# Mutational analysis of a minibinder against a Bacteroidales HAD family phosphatase

The target is a HAD family phosphatase from Bacteroidales.

Target sequence: MTTPSLKESIYGYNRKNTPHKLAPSAALIDMDGTLYNSMPNHAKAWHRTISELGISCTLEEFFLYEGRTGTDTINLIWNRAFGKDADPEEAARIYDKKAAYFAQMGIPGTITGAQSAVAALIDRNITTVLVTGSGQPSTLQRLDTDFPNAFPTHRRITSASVTHGKPHPEPFQKAMQLANVKPWQCIAIDNAPLGVESAAKAGAFTIGIVTGPIQVSDLYNAGADIVFTSMQELTEKLTELLDHQL

Starting minibinder sequence: VRSPSELTEREARDISAEAKRARSAREYYEYLRRLGLSRAIAAIFVRVAAFLGAGPNLTDTRKLAD

Co-folded model of the target and the binder:
Amino acid sequence: MTTPSLKESIYGYNRKNTPHKLAPSAALIDMDGTLYNSMPNHAKAWHRTISELGISCTLEEFFLYEGRTGTDTINLIWNRAFGKDADPEEAARIYDKKAAYFAQMGIPGTITGAQSAVAALIDRNITTVLVTGSGQPSTLQRLDTDFPNAFPTHRRITSASVTHGKPHPEPFQKAMQLANVKPWQCIAIDNAPLGVESAAKAGAFTIGIVTGPIQVSDLYNAGADIVFTSMQELTEKLTELLDHQL
Amino acid sequence: VRSPSELTEREARDISAEAKRARSAREYYEYLRRLGLSRAIAAIFVRVAAFLGAGPNLTDTRKLAD
């Protein structure tokens, strides 16, 4: 697969969406791995929690599950081990244990360039909406400090907001409803294949960001319209993206 | 082709041990492939292990699926 230029990606998106053209007024932005360098701590917290139940797992597999809700992750593993979903009360207790371990690991730093990228979007009058599979209170509590004016509580789609998490399109569809935009009036930003798939299925112009071990080709294979290798690259391309005449 | 959910408890433990023992990212990748993981999943596993610092020799993780 050849990698497109941004112009080629916008042109391809517009062709798929005729007669509508990409005209972003909102940005639908993932949290873990996109705004915060939190995936190592999530993977370690999951691995510890599941291992303490006596269930086999690898540390690496939790990067494949990035973007799923906590309930979906638990049920994937429960089905592997027992052939059924966990009882909802038990799933909640397991998630609470995982969340406690995650909180004990300290607060992850922001992804390099994330604060500047979000600020640049706000400076261009783009409405920013958080779209996360996470219900992790400790990270959510930091958003107002780390990203001022970007993600007030009423502009957050979390695990509590949806029936079906990523890769289902519902989280991004609900984000579009919150921002009162059509799919061609927004961009989606996610670092994980499941989140990219979710956003692409929702019809958003989907930007993959390489921030960790997931590579450019993994994000294009999941349905990204363009992949940037940093949040700084997103910021550098923002004028072309918002002011295109294709 | 096996998904990670099909790994046994022993295989999961052995994967962690191999990440520490492997002399290169390519060697670890080939180990994961012998367990039946796809090229894409094996490459992701090696990159995750390197990203997390799971083994001292997991460098040069580009082009693993070649």

Every structure and outcome described here is computed by structure prediction, and none rests on a binding measurement.

## 1. R47K and L52P

Both mutations lie in the binder's third helix, where R47 rests against target P213 and Q215, and L52 against target P40, L59 and F63. The predicted effect is strongly negative, and the starting design remains the incumbent. The variant has no reliable pose. Proline lacks a backbone amide hydrogen and may distort the helix, although the lysine could also contribute.

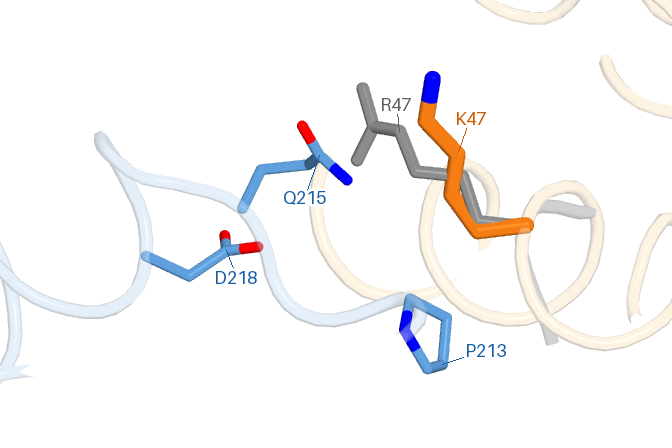
R47K is overlaid on the earlier design's pose, with the old side chain in gray, the new one in orange and target P213, Q215 and D218 in blue. Throughout, dashed lines are the polar contacts of just the one model drawn; the text goes by what most predictions agree on, which may be fewer bonds.

## 2. I44D and F51Y

In the third helix, binder I44 touches target L64, I214 and D218, while F51 touches target P40, F63, G212 and P213. The calculation disfavors this variant. Y51 keeps the phenylalanine's contacts and adds a hydrogen bond to target N37, but D44 gives up the isoleucine's packing and sits near target D218. Repulsion between these carboxylates is a likely cost.

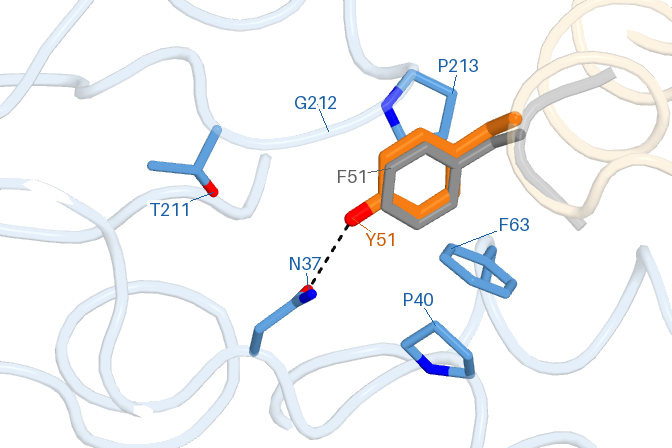
F51Y is shown with target N37, P40, F63, G212 and P213.

## 3. I15R and R47I

Binder I15, in the first helix, lies against target T58, and R47 against target P213 and Q215. The pair is predicted to impair binding severely. No dependable pose emerges, so contacts cannot explain the result, and either the added charge at 15 or the lost charge at 47 could be responsible.

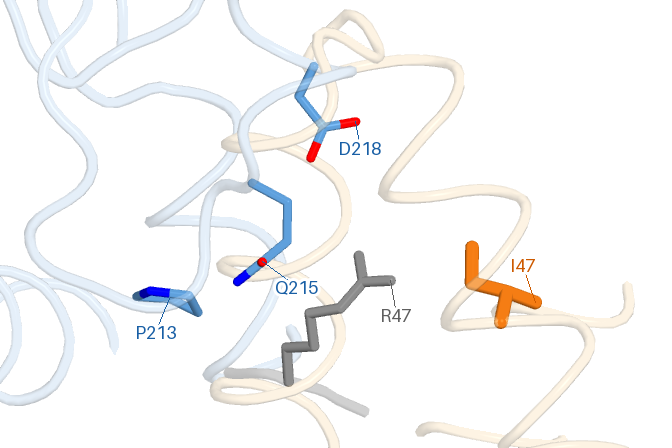
R47I is overlaid on the earlier design's pose beside target P213, Q215 and D218.

## 4. I44T and L52E

This variant replaces binder I44, which meets target L64, I214 and D218, and L52, which meets target P40, L59 and F63. Its predicted effect is negative. E52 retains the leucine's contacts and forms a salt bridge with target K44, whereas T44 reaches only target L64. The salt bridge may not repay the lost packing and the cost of placing a charge among nonpolar residues.

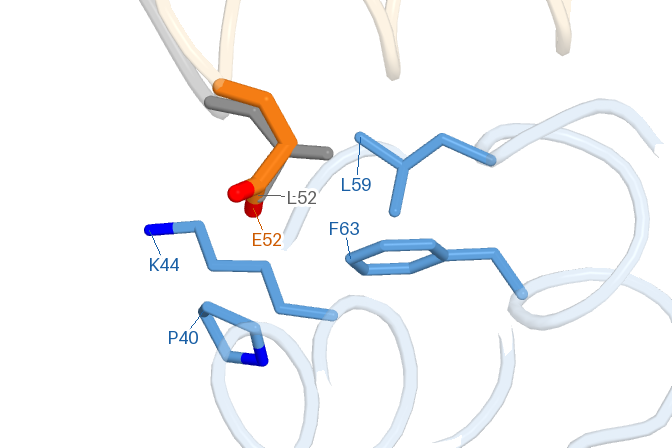
L52E is shown with target P40, K44, L59 and F63.

## 5. F51Y and L52M

Binder F51 covers target P40, F63, G212 and P213, and its neighbor L52 covers target P40, L59 and F63. The calculation favors the variant, which becomes the incumbent. Y51 preserves the ring's contacts, here without a hydrogen bond to target N37, and M52 extends the leucine's footprint to target K44. Flexible methionine plausibly fits this patch better, though the two mutations cannot be credited separately.

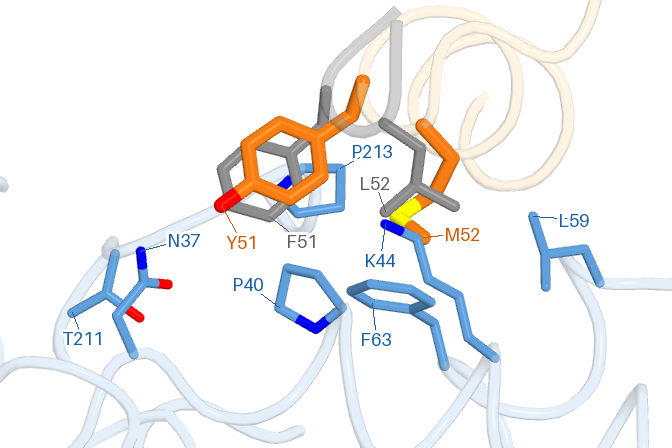
F51Y and L52M are shown with target N37, P40, K44, L59, F63 and P213.

## 6. L7A and A19P

Binder L7, in the N-terminal loop, only grazes target R80, and A19, in the first helix, only grazes target E60. A large negative effect is predicted. Neither new residue holds a stable contact, and the binder adopts a different pose. Since so little direct contact is lost, the cause may be structural, such as proline disrupting the helix or alanine weakening the binder's own packing.

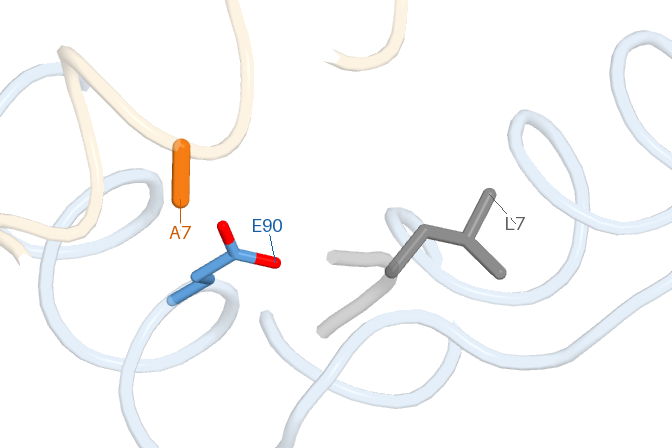
L7A is shown near target E90, with the earlier binder overlaid on the new pose.

## 7. R47A and V48Y

In the incumbent, binder R47 hydrogen-bonds to the backbone of target P213, touches Q215 and forms a salt bridge with D218. Binder V48 sits against target E60, F63 and P213. The variant is strongly disfavored by the calculation. A47 merely touches target P213, and although Y48 additionally reaches target I214, binder I44 loses target D218. Both the missing polar interactions and crowding by the ring are plausible causes.

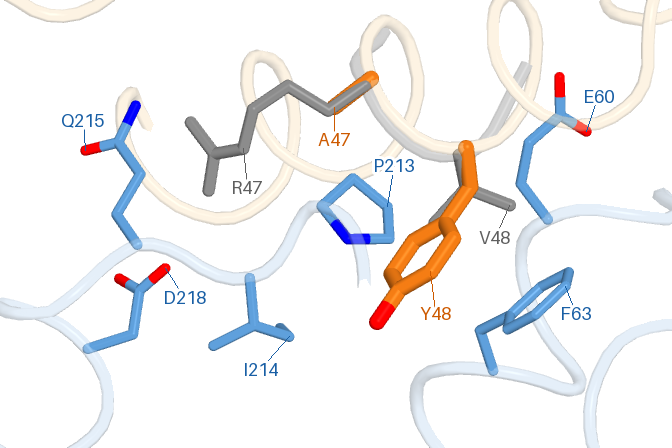
R47A and V48Y are shown with target E60, F63, P213, I214, Q215 and D218.

## 8. A12K and Y28L

Binder A12, in the first helix, contacts target S56 and C57, while Y28, in the second, hydrogen-bonds to target E60. These mutations are predicted to impair binding greatly. K12 touches target T58 instead, and L28, lacking a hydroxyl, makes no lasting contact. Binder I15 also loses target T58, and F45 loses target E61 and L64, suggesting that the disturbance spreads across the interface.

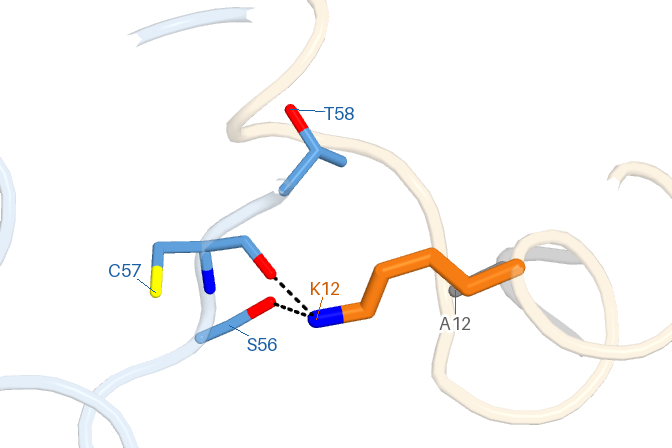
A12K is shown with target S56, C57 and T58, with the earlier binder overlaid on the new pose.

## 9. Y51F and M52Y

Binder Y51 lies over target P40, F63, G212 and P213, and M52 over target P40, K44, L59 and F63. The predicted effect is strongly negative. Y52 keeps the methionine's partners and hydrogen-bonds to the backbone of target P40, but F51 retains only P40. Because phenylalanine makes the full set of contacts in the starting design, the bulky tyrosine at 52 probably displaces it.

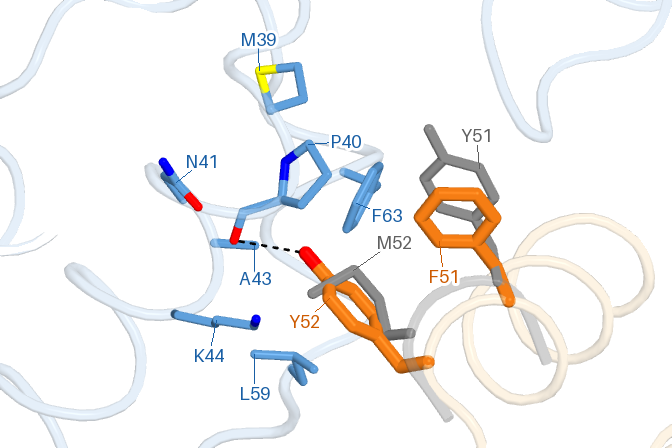
Y51F and M52Y are shown with target P40, K44, L59 and F63.

## 10. S5D and A54L

Both positions are in binder loops: S5 brushes target Y65, L76 and R80, and A54, just beyond the third helix, has no persistent contact. The variant is predicted to improve binding and becomes the incumbent. D5 settles against target L76, while L54 reaches target L59 and E60. The larger leucine may extend the nonpolar interface, although the aspartate could share in the gain.

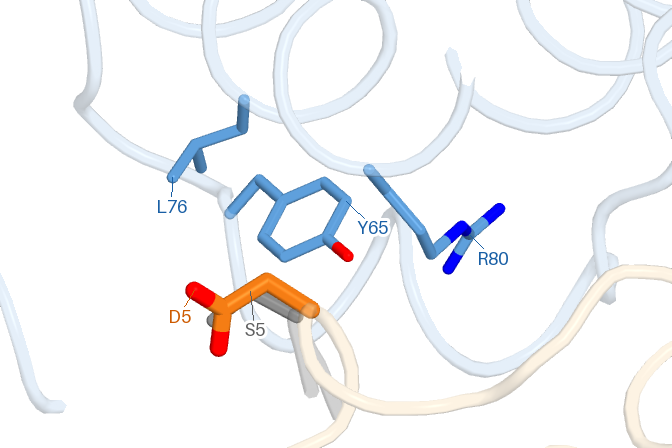
S5D is shown with target Y65, L76 and R80.

## 11. R13L and V48L

Binder R13, in the first helix, hydrogen-bonds to target S56, and V48 nestles against target E60, F63 and P213. The calculation strongly disfavors the pair. L13 loses its hold on the target, while L48 keeps the valine's partners. Binder I44 also loses target I214, and the P4 backbone loses its hydrogen bond to target R80. The missing arginine may matter, or the larger residue at 48 may nudge the helix outward.

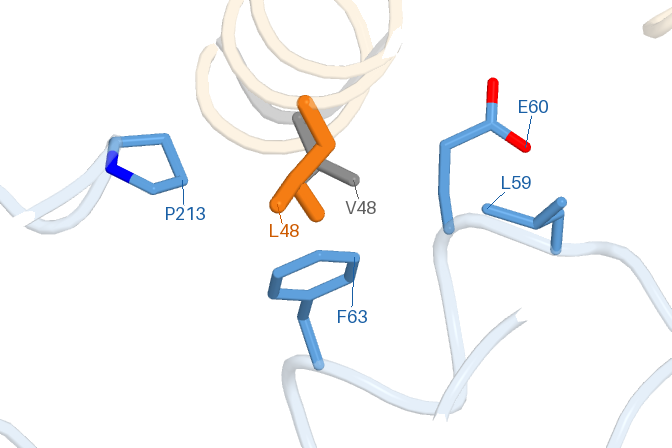
V48L is shown with target L59, E60, F63 and P213.

## 12. A19N and F45L

Binder A19 makes marginal contact with target E60, whereas F45, in the third helix, spans target T58, E60, E61 and L64. The predicted effect is negative. N19 hydrogen-bonds to target E60, and further hydrogen bonds appear along the first helix, but L45 no longer reaches target T58 or E61. Binder A12 and Y51 also lose some packing. The polar gains apparently do not replace the ring's broad coverage.

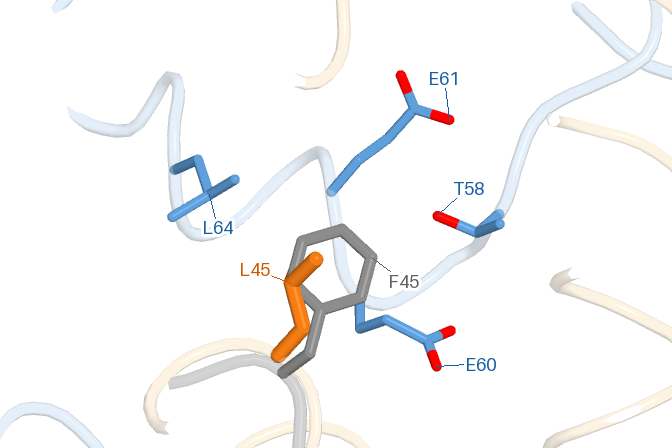
F45L is shown with target T58, E60, E61 and L64.

## 13. P4S and E9V

Binder P4, in the N-terminal loop, touches target L64 and hydrogen-bonds through its backbone to target R80. Binder E9, in the first helix, touches target S56. The predicted effect is neutral, and the incumbent stays. S4 trades the L64 contact for a hydrogen bond to target Y65, keeping the backbone bond, while V9 touches target S56 and A81. These positions may be tolerant, or their effects may cancel.

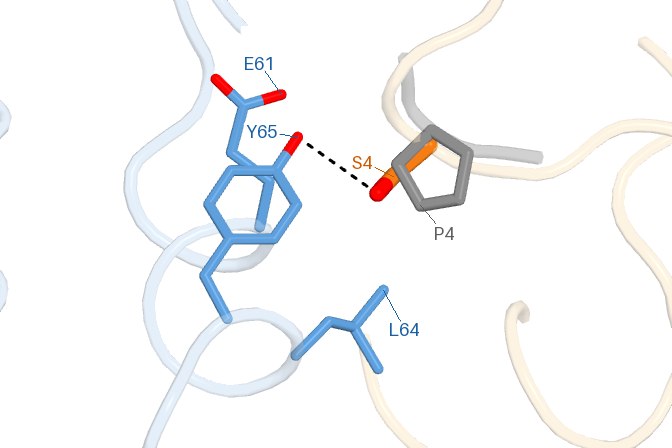
P4S is shown with target E61, L64 and Y65.

## 14. E9Q and A12H

In the first helix, binder E9 contacts target S56, and A12 contacts target S56 and C57. The predicted effect is positive, making this variant the incumbent. Q9 keeps its contact, and H12 keeps the alanine's partners while also packing against and hydrogen-bonding to target R80. The binder's P4 backbone loses its own bond to that arginine. The histidine's reach is a plausible source of the gain, though removing the charge at 9 may help.

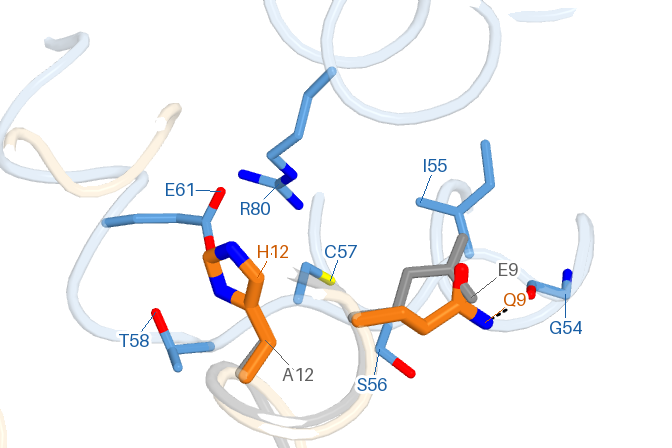
E9Q and A12H are shown with target S56, C57, T58, E61 and R80.

## 15. F45R and L54V

Binder F45 lies across target T58, E60, E61 and L64, and L54 lies against target L59 and E60. The mutations are predicted to impair binding. R45 gains a hydrogen bond to target T58 and a salt bridge with E60 but loses E61, and the shorter V54 reaches only target L59. Several first-helix contacts with target S56 and C57 also disappear. Charge pairing seems insufficient to offset the reduced packing.

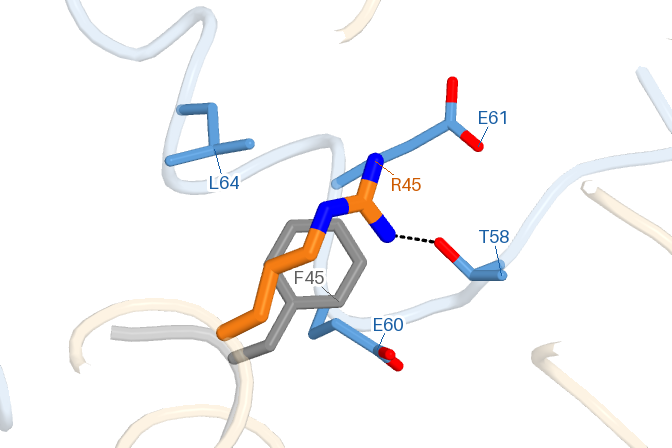
F45R is shown with target T58, E60, E61 and L64.

## 16. I44Y and F45R

Binder I44 meets target L64, I214 and D218, and the adjacent F45 meets target T58, E60, E61 and L64. This variant is strongly disfavored by the calculation. Y44 gains target F63 and P213 but loses D218. R45 again hydrogen-bonds to target T58 and loses E61, now without a salt bridge. The tyrosine may be too bulky here, compounding the loss of the phenylalanine.

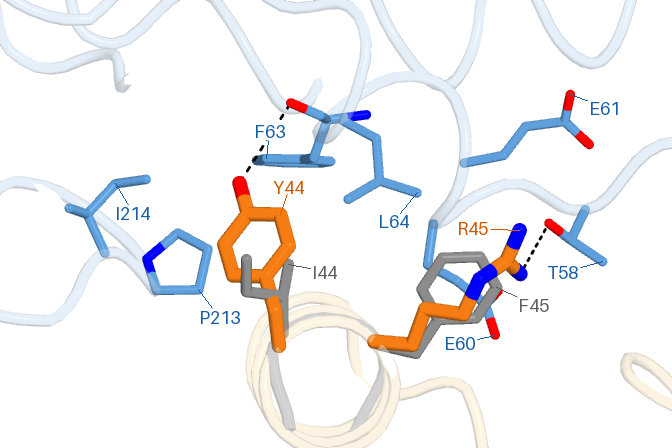
I44Y and F45R are shown with target T58, E60, E61, F63, L64, P213 and I214.

## 17. Y51F and M52Y

This pair recurs on the current incumbent, where binder Y51 still contacts target P40, F63, G212 and P213, and M52 contacts target P40, K44, L59 and F63. Binding is again predicted to be greatly impaired. F51 has no stable contact, Y52 touches only target P40 and F63, and binder F45 loses target T58. The repetition supports the inference that a ring at 52 unseats its neighbor.

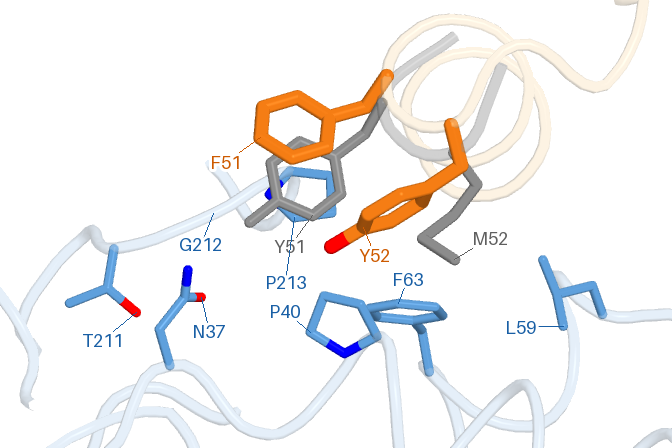
Y51F and M52Y are shown with target P40, L59, F63, G212 and P213.

## The final design and the target's preferences

The best design is variant 14, which carries S5D, E9Q, A12H, F51Y, L52M and A54L. The calculation favors it by a wide margin over the starting design and models its interface with confidence.

Final sequence: VRSPDELTQREHRDISAEAKRARSAREYYEYLRRLGLSRAIAAIFVRVAAYMGLGPNLTDTRKLAD

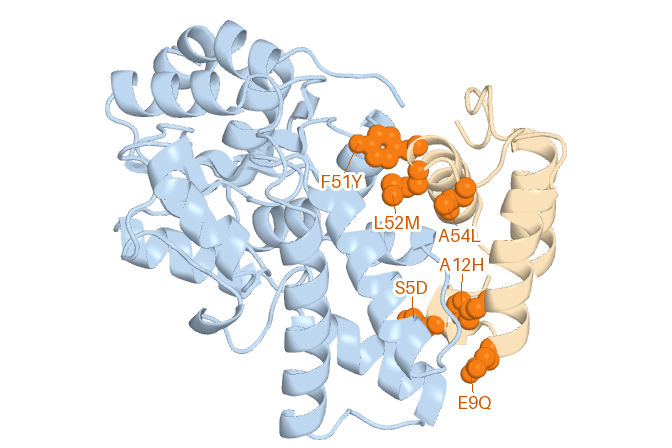
The final complex is shown with the target in pale blue, the binder in pale orange and the side chains that differ from the start as orange spheres.

Because every variant carries two mutations, preferences at single positions remain inferences. The predictions favor a third helix that presents closely fitted, largely nonpolar side chains to target P40, L59, F63, L64, P213 and I214. On the binder, this means isoleucine at 44, phenylalanine at 45, a compact valine at 48, an aromatic ring at 51 and a flexible aliphatic residue such as methionine at 52. Leucine at 54 extends this surface.

Around that core, the favored designs keep binder R47 near target Q215 and D218, Y28 bonded to target E60, R13 bonded to target S56 and I15 against target T58. Binder H12 reaches target R80, and D5 touches target L76 and, in the final model, hydrogen-bonds to Y65. Binder positions 4 and 9 appear more permissive.

The predictions argue against proline in the helices, an acidic residue facing target D218, tyrosine at binder positions 44, 48 or 52, and any enlargement of V48. They also disfavor giving up core packing in exchange for a hydrogen bond or salt bridge.